Side-chain replacements in a nanobody against ribosomal protein S30

The target was the 30S ribosomal protein S30 from Chitinophagaceae.

Target sequence: MNVERNYGGMKLDIQTTEVKTNDYLEQKIHNLIKKLQIFRPDISWMDIYLKSNDDAARPRTVVVRLGIPGGDFHATDTGERWKMILKNVEKRLIRQIEKKRTLLLKMAS

Starting nanobody, numbered sequentially along its chain: DVQLVESGGGLVQPGGSLRLSCAASGRTFSSLAMGWFRQAPGKAREFVVAISSGGGIFDAVSLEGRFTISRDNAKNTVYLQINSLRPEDTAVYYCASASAGFLLGLLFAEAYDYWGQGTLVTVSS

Structure prediction before any mutation:
């Protein structure tokens, strides 16, 4: 699955390598996109990359990169299950964005 | 080939509701993904909502959940329920169909093989 298009004013790129997608996984990816857009409506671009590996210990990787005015963010997770990997990437991105907001507020004061 | 015919457009008041229908013919409807797009005068065509053959729904966050898609496979028909209508919802609404494929592509018009002629929705001032 390879998609690079404008989506509601955001440039969205979704790439997969050796990933057999299904309705469940694609709905989880869509939910991730929507949650990040709700959290930060000013995201101007987002890249999502999913990869399956032959490594039995760490068979799946997700990378998400995104840009907001004033900064770019990324998170990566590798593990066994797509659902948990996507949830971890979401949480890491939110934490990074919140941390930068808190830092910027301290600098302005 | 798939033929798509939209109906149900018309003049409505702000705050009102409208239900659009899209009747499909030609291919086995239950295997199709269906989408709704709209185009306001002088604007680019915009994704509204889609439903996969399996019933998974993809919608645009910017429309704030006011647009609901459903399908009736027995009638070969997809519906668009539009609630809390605003003047900016004035547009020609298009139904489109896509064969099986990755579902995130349904956010983009290029994924759709067949298009209806459109039905005009006007929200009066």
């Amino acid at each position: 699955m390879n998609v690079e298009r404008n989506y509601g004013g955001m440039k969205l790129d979704i790439q997969t390598t050796e990933v057999k997608t299904n309705d469940y996984l694609e709905q989880k990816i869509h939910n991730l996109i929507k949650k990040l857009q709700i959290f930060r409506p000013d995201i101007s671009w987002m890249d999502i990359y999913l990869k399956s590996n032959d490594d039995a210990a760490r068979p799946r990787t997700v990378v998400v990169r995104l840009g907001i005015p004033g900064g770019d963010f990324h998170a990566t997770d590798t593990g066994e299950r797509w659902k948990m990997i996507l949830k971890n990437v979401e949480k890491r991105l939110i934490r990074q964005i919140e941390k930068k907001r808190t830092l910027l507020l301290k600098m302005a004061s | 080939d798939v033929q798509l015919v939209e109906s149900g457009g018309g003049l409505v008041q702000p705050g009102g509701s409208l239900r659009l229908s899209c009747a499909a013919s030609g291919r086995t409807f239950s295997s199709l993904a269906m989408g709704w797009f709209r185009q306001a005068p002088g604007k680019a065509r915009e994704f509204v909502v889609a439903i996969s053959s399996g019933g998974g729904i993809f919608d645009a966050v910017s429309l704030e959940g006011r647009f609901t898609i459903s399908r009736d496979n027995a009638k070969n028909t997809v519906y668009l329920q539009i609630n809390s209508l605003r003047p900016e919802d004035t547009a020609v609404y298009y139904c489109a169909s896509a064969s099986a494929g990755f579902l995130l592509g349904l956010l983009f018009a290029e994924a759709y093989d067949y298009w209806g002629q459109g039905t005009l929705v006007t929200v009066s001032s």

All structures and binding effects described here were computed, and would need to be confirmed by experiment.

The first candidate changed serine 99 to glutamate and glycine 101 to glutamine in the binder's CDR3, where neither residue had steady contact with the target. The predicted effect was to strengthen binding, and this candidate became the incumbent. Gln101 only grazed target Glu26 and Glu99 made no lasting contact, so the contacts did not explain the gain.

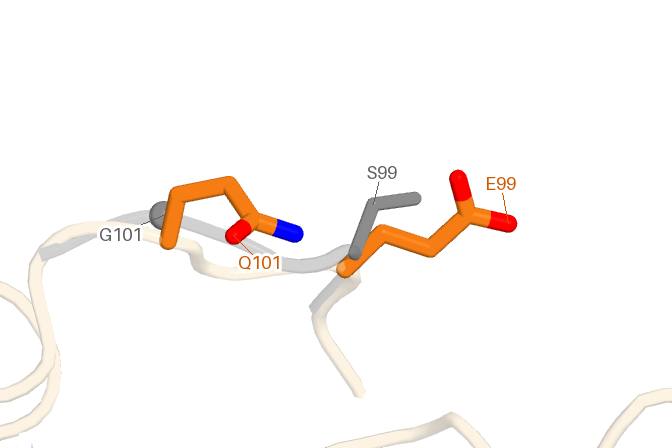
Serine 99 to glutamate and glycine 101 to glutamine, with old side chains gray and new ones orange; target residues, blue in other close-ups, are too distant to appear. These views use one predicted model apiece and draw its polar contacts as dashes; only those that persist from model to model count as bonds in the text.

The second changed leucine 104 to glutamate. The leucine lay against target Ile14, Glu26, Ile29 and His30, its backbone hydrogen-bonded to Glu26. Predicted binding seemed far weaker than for the incumbent. The variant could not be placed reliably, probably because a carboxylate suited neither the two isoleucines nor the like charge of Glu26.

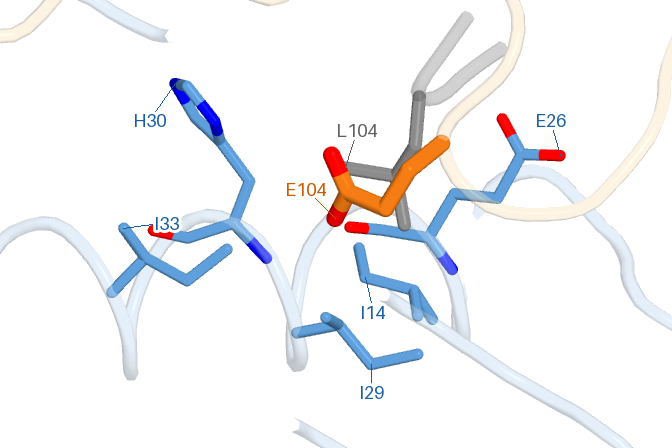
Leucine 104 to glutamate, with target Ile14, Glu26, Ile29 and His30.

The next candidate changed phenylalanine 102 to tryptophan, leucine 107 to isoleucine and phenylalanine 108 to tyrosine. On the target, Phe102 touched Met1, Val3 and Glu26; Leu107 touched Tyr7 and His30; and Phe108 touched Val3, Arg5, Asn6, Tyr7 and Leu12. Modelled engagement faded sharply. No dependable complex emerged, suggesting a poor fit that could not be traced to any single replacement.

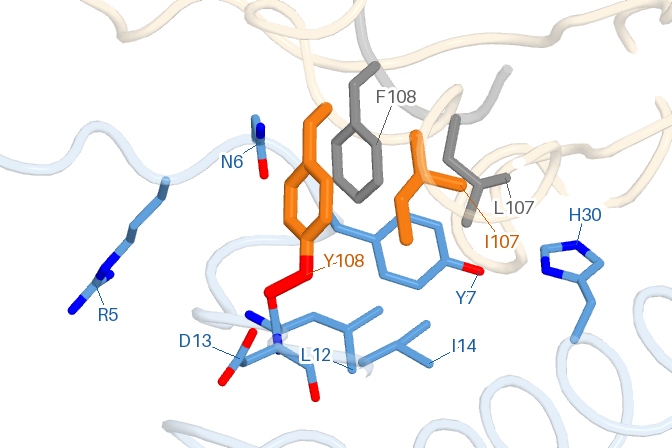
Leucine 107 to isoleucine and phenylalanine 108 to tyrosine, with target Arg5, Tyr7, Leu12 and His30.

Aspartate 59 to histidine, in CDR2, was paired with glutamate 110 to tryptophan. Asp59 had a salt bridge to target Lys34 and backbone hydrogen bonds with Tyr7 and His30, while Glu110 bridged to target Arg5. Computed affinity was greatly reduced. The binding geometry became uncertain, plausibly because both basic target residues lost their acidic partners.

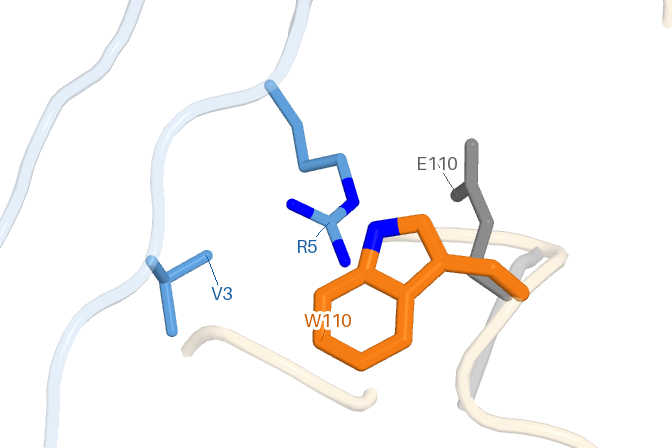
Glutamate 110 to tryptophan, overlaid on the incumbent's pose, with target Val3 and Arg5.

Phenylalanine 108 to valine was tried alone, altering the residue that covered target Val3, Arg5, Asn6, Tyr7 and Leu12. This form was predicted to grip far less tightly. Its position was unresolved, and valine was probably too small to span the surface beneath the ring.

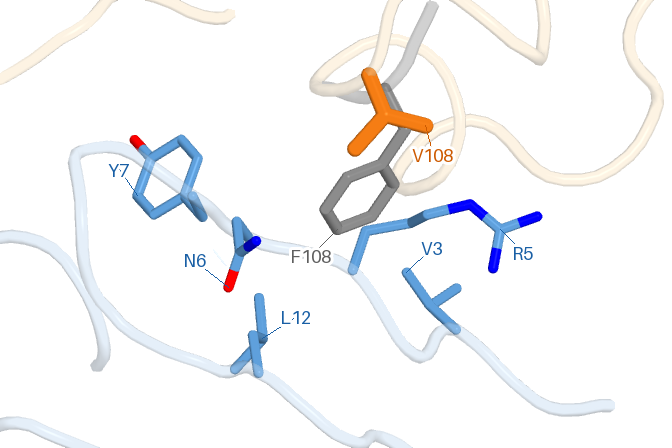
Phenylalanine 108 to valine, with target Val3, Arg5, Asn6, Tyr7 and Leu12.

Another candidate changed both phenylalanine 102 and leucine 103 to tyrosine. Phe102 contacted target Met1, Val3 and Glu26, while Leu103 rested on Asp23 and Glu26, with a backbone hydrogen bond to the latter. The computed effect was to weaken binding. Without a trustworthy structure, the loss could not be assigned to either tyrosine.

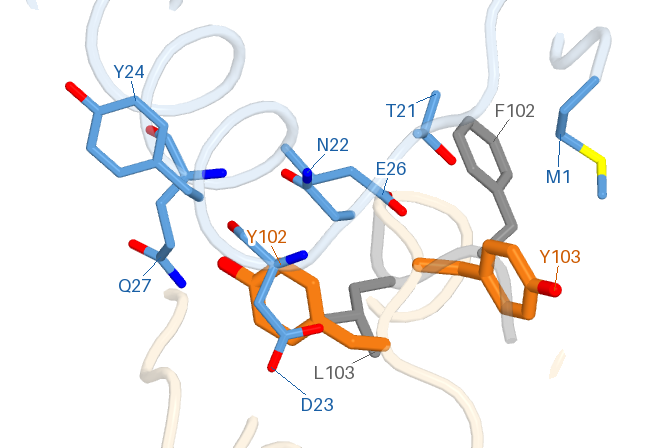
Phenylalanine 102 and leucine 103 to tyrosine, overlaid on the incumbent's pose, with target Met1, Asp23 and Glu26.

Glycine 56 to serine and phenylalanine 58 to tyrosine, in CDR2, came with glycine 105 to asparagine. Gly56 brushed target Gln27, Phe58 leaned on Gln27 and His30, and Gly105 had no steady partner. Predicted binding appeared stronger than for the incumbent, and all three were carried forward. Ser56 hydrogen-bonded to target Asp23, and Tyr58 kept the ring's packing while bonding to Asp23 and Gln27. Asn105 touched target Met1 and bonded to Arg5. These polar contacts probably helped, although their shares could not be separated.

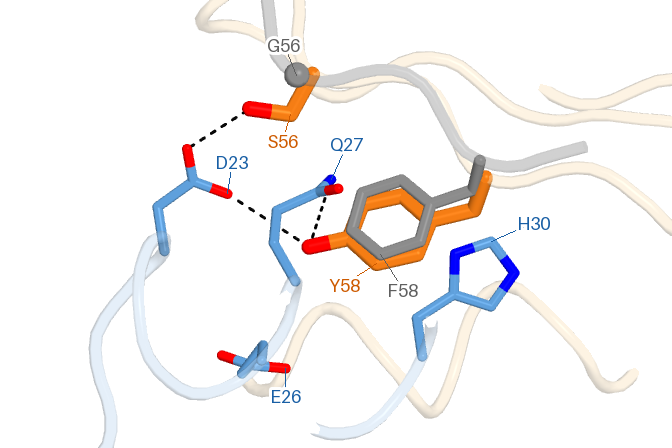
Glycine 56 to serine and phenylalanine 58 to tyrosine, with target Asp23, Gln27 and His30.

Tyrosine 58 to glycine followed, at the position now touching target Asp23, Gln27 and His30. Engagement was expected to fall steeply. No convincing arrangement was found, presumably because glycine gave up both ring and hydroxyl and loosened the loop.

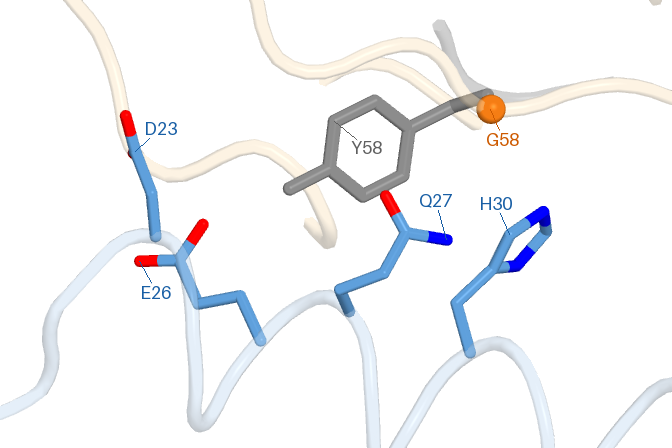
Tyrosine 58 to glycine, with target Asp23, Gln27 and His30.

Leucine 104 to isoleucine moved a branch in the side chain that met target Ile14, Glu26, Ile29 and His30. Predicted affinity was much reduced. Ile104 kept the backbone hydrogen bond but no longer packed against Glu26 or Ile29, suggesting that this site selected for shape as well as hydrophobicity.

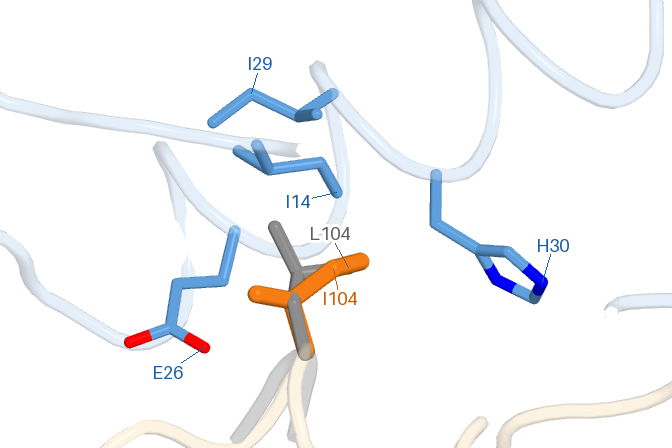
Leucine 104 to isoleucine, with target Ile14, Glu26, Ile29 and His30.

Asparagine 105 to lysine replaced a residue that touched target Met1 and hydrogen-bonded to Arg5. The lysine form was modelled as holding less tightly. It lay against target Val3 instead, and its positive charge likely made it a poor partner for arginine.

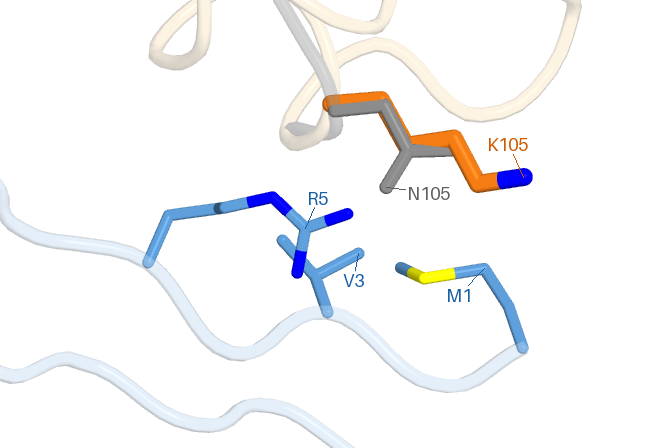
Asparagine 105 to lysine, with target Met1, Val3 and Arg5.

Leucine 107 to tryptophan was combined with glutamate 110 to valine. Leu107 sat against target Tyr7 and His30, and Glu110 paired with Arg5. Computed binding strength seemed far below the incumbent's. The complex was poorly defined; crowding by tryptophan, loss of the salt bridge, or both could have been responsible.

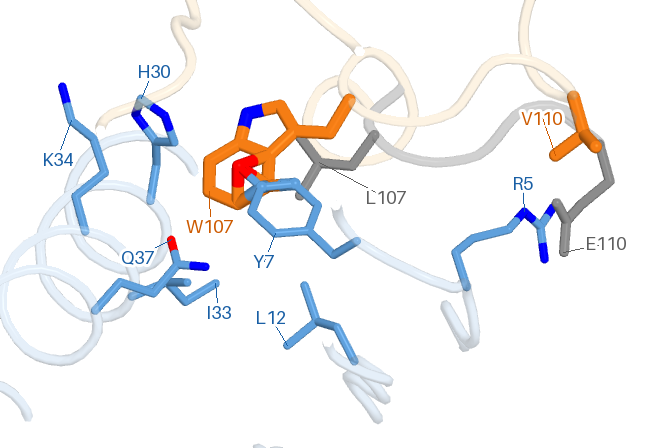
Leucine 107 to tryptophan and glutamate 110 to valine, with target Arg5, Tyr7 and His30.

Serine 53 to proline altered a CDR2 residue with no steady target contact. Predicted engagement intensified, and this candidate became the incumbent. Pro53 also stayed clear of the target, and Glu110 ceased packing against target Arg5. Proline may have stiffened the loop, but the contacts offered no explanation.

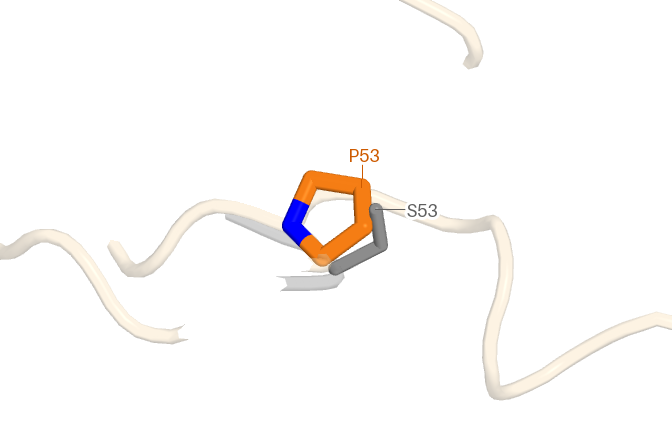
Serine 53 to proline, with no target residue near enough to draw.

Serine 56 to aspartate was then joined with leucine 104 to arginine. Ser56 bonded to target Asp23, and Leu104 nestled among Ile14, Glu26, Ile29 and His30. Expected affinity dropped greatly. No reliable binding mode remained, perhaps because aspartate repelled Asp23 or arginine fitted badly between the isoleucines.

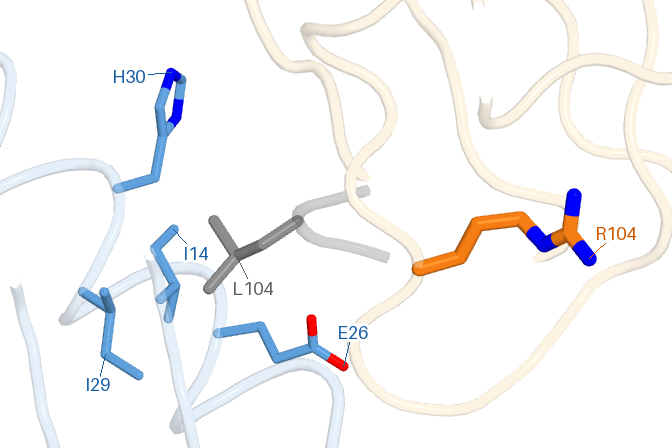
Leucine 104 to arginine, overlaid on the incumbent's pose, with target Ile14, Glu26, Ile29 and His30.

Serine 56 to arginine changed the same partner of target Asp23 on its own. This form was computed to grip far less tightly. Arg56 lay on target Gln27 without bonding to Asp23, and binder Ile57 and Tyr58 lost their contacts with Gln27. The long side chain apparently displaced its neighbours.

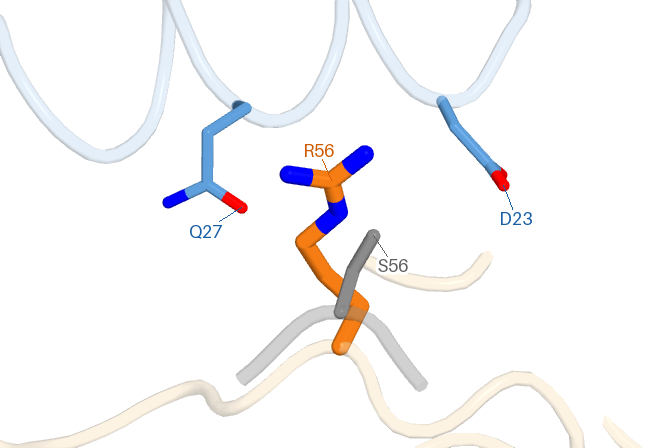
Serine 56 to arginine, with target Asp23 and Gln27.

Alanine 109 to glutamate concerned a CDR3 position lacking any lasting target contact. Its predicted effect was to strengthen binding, and it was retained. Glu109 found no steady partner either, leaving the gain unexplained by contacts.

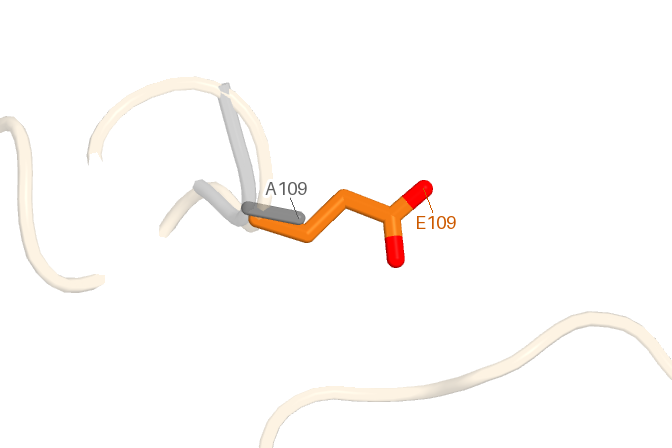
Alanine 109 to glutamate, with no target residue near enough to draw.

Aspartate 59 to leucine replaced the residue that bridged to target Lys34 and made backbone hydrogen bonds with Tyr7 and His30. Modelled binding seemed weaker than for the incumbent. Leu59 only skimmed those three residues, and Tyr58 lost its bond to target Gln27. Binder Glu64 took over the salt bridge, which apparently did not compensate.

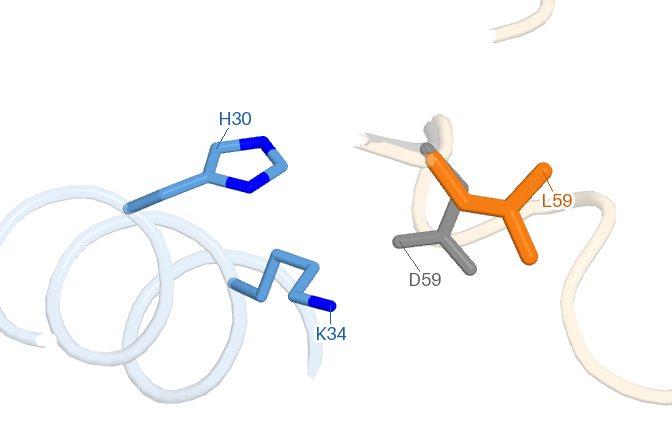
Aspartate 59 to leucine, with target His30 and Lys34.

The best design carried Pro53, Ser56, Tyr58, Glu99, Gln101, Asn105 and Glu109. It was predicted to bind far better than the starting nanobody, with a confidently modelled interface.

Final sequence: DVQLVESGGGLVQPGGSLRLSCAASGRTFSSLAMGWFRQAPGKAREFVVAISPGGSIYDAVSLEGRFTISRDNAKNTVYLQINSLRPEDTAVYYCASAEAQFLLNLLFEEAYDYWGQGTLVTVSS

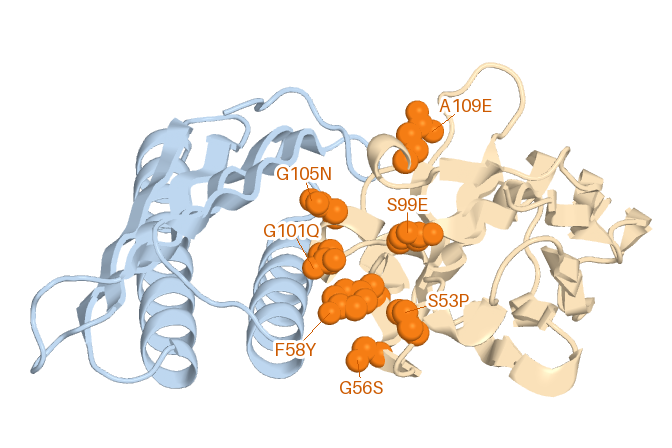
The final complex, with the target pale blue, the binder pale orange and the replaced side chains as orange spheres.

Overall, the predictions favored a closely fitted hydrophobic CDR3, with leucine at 104 against target Ile14, Glu26, Ile29 and His30, and phenylalanine at 108 over Arg5, Asn6 and Leu12. Binder Phe102, Leu103 and Leu107 added packing, although they, like Glu110, were replaced only in combinations. In CDR2 the predictions favored a small hydrogen-bond donor at 56 for target Asp23, an aromatic ring at 58 over Gln27 and His30, and aspartate at 59 opposite Lys34. A neutral amide at 105 suited target Arg5, and Pro53 and Glu109 helped without steady contact. The choices to avoid were charge or altered branching at 104, much smaller residues at 58 or 108, long basic side chains at 56 or 105, and loss of the carboxylate at 59.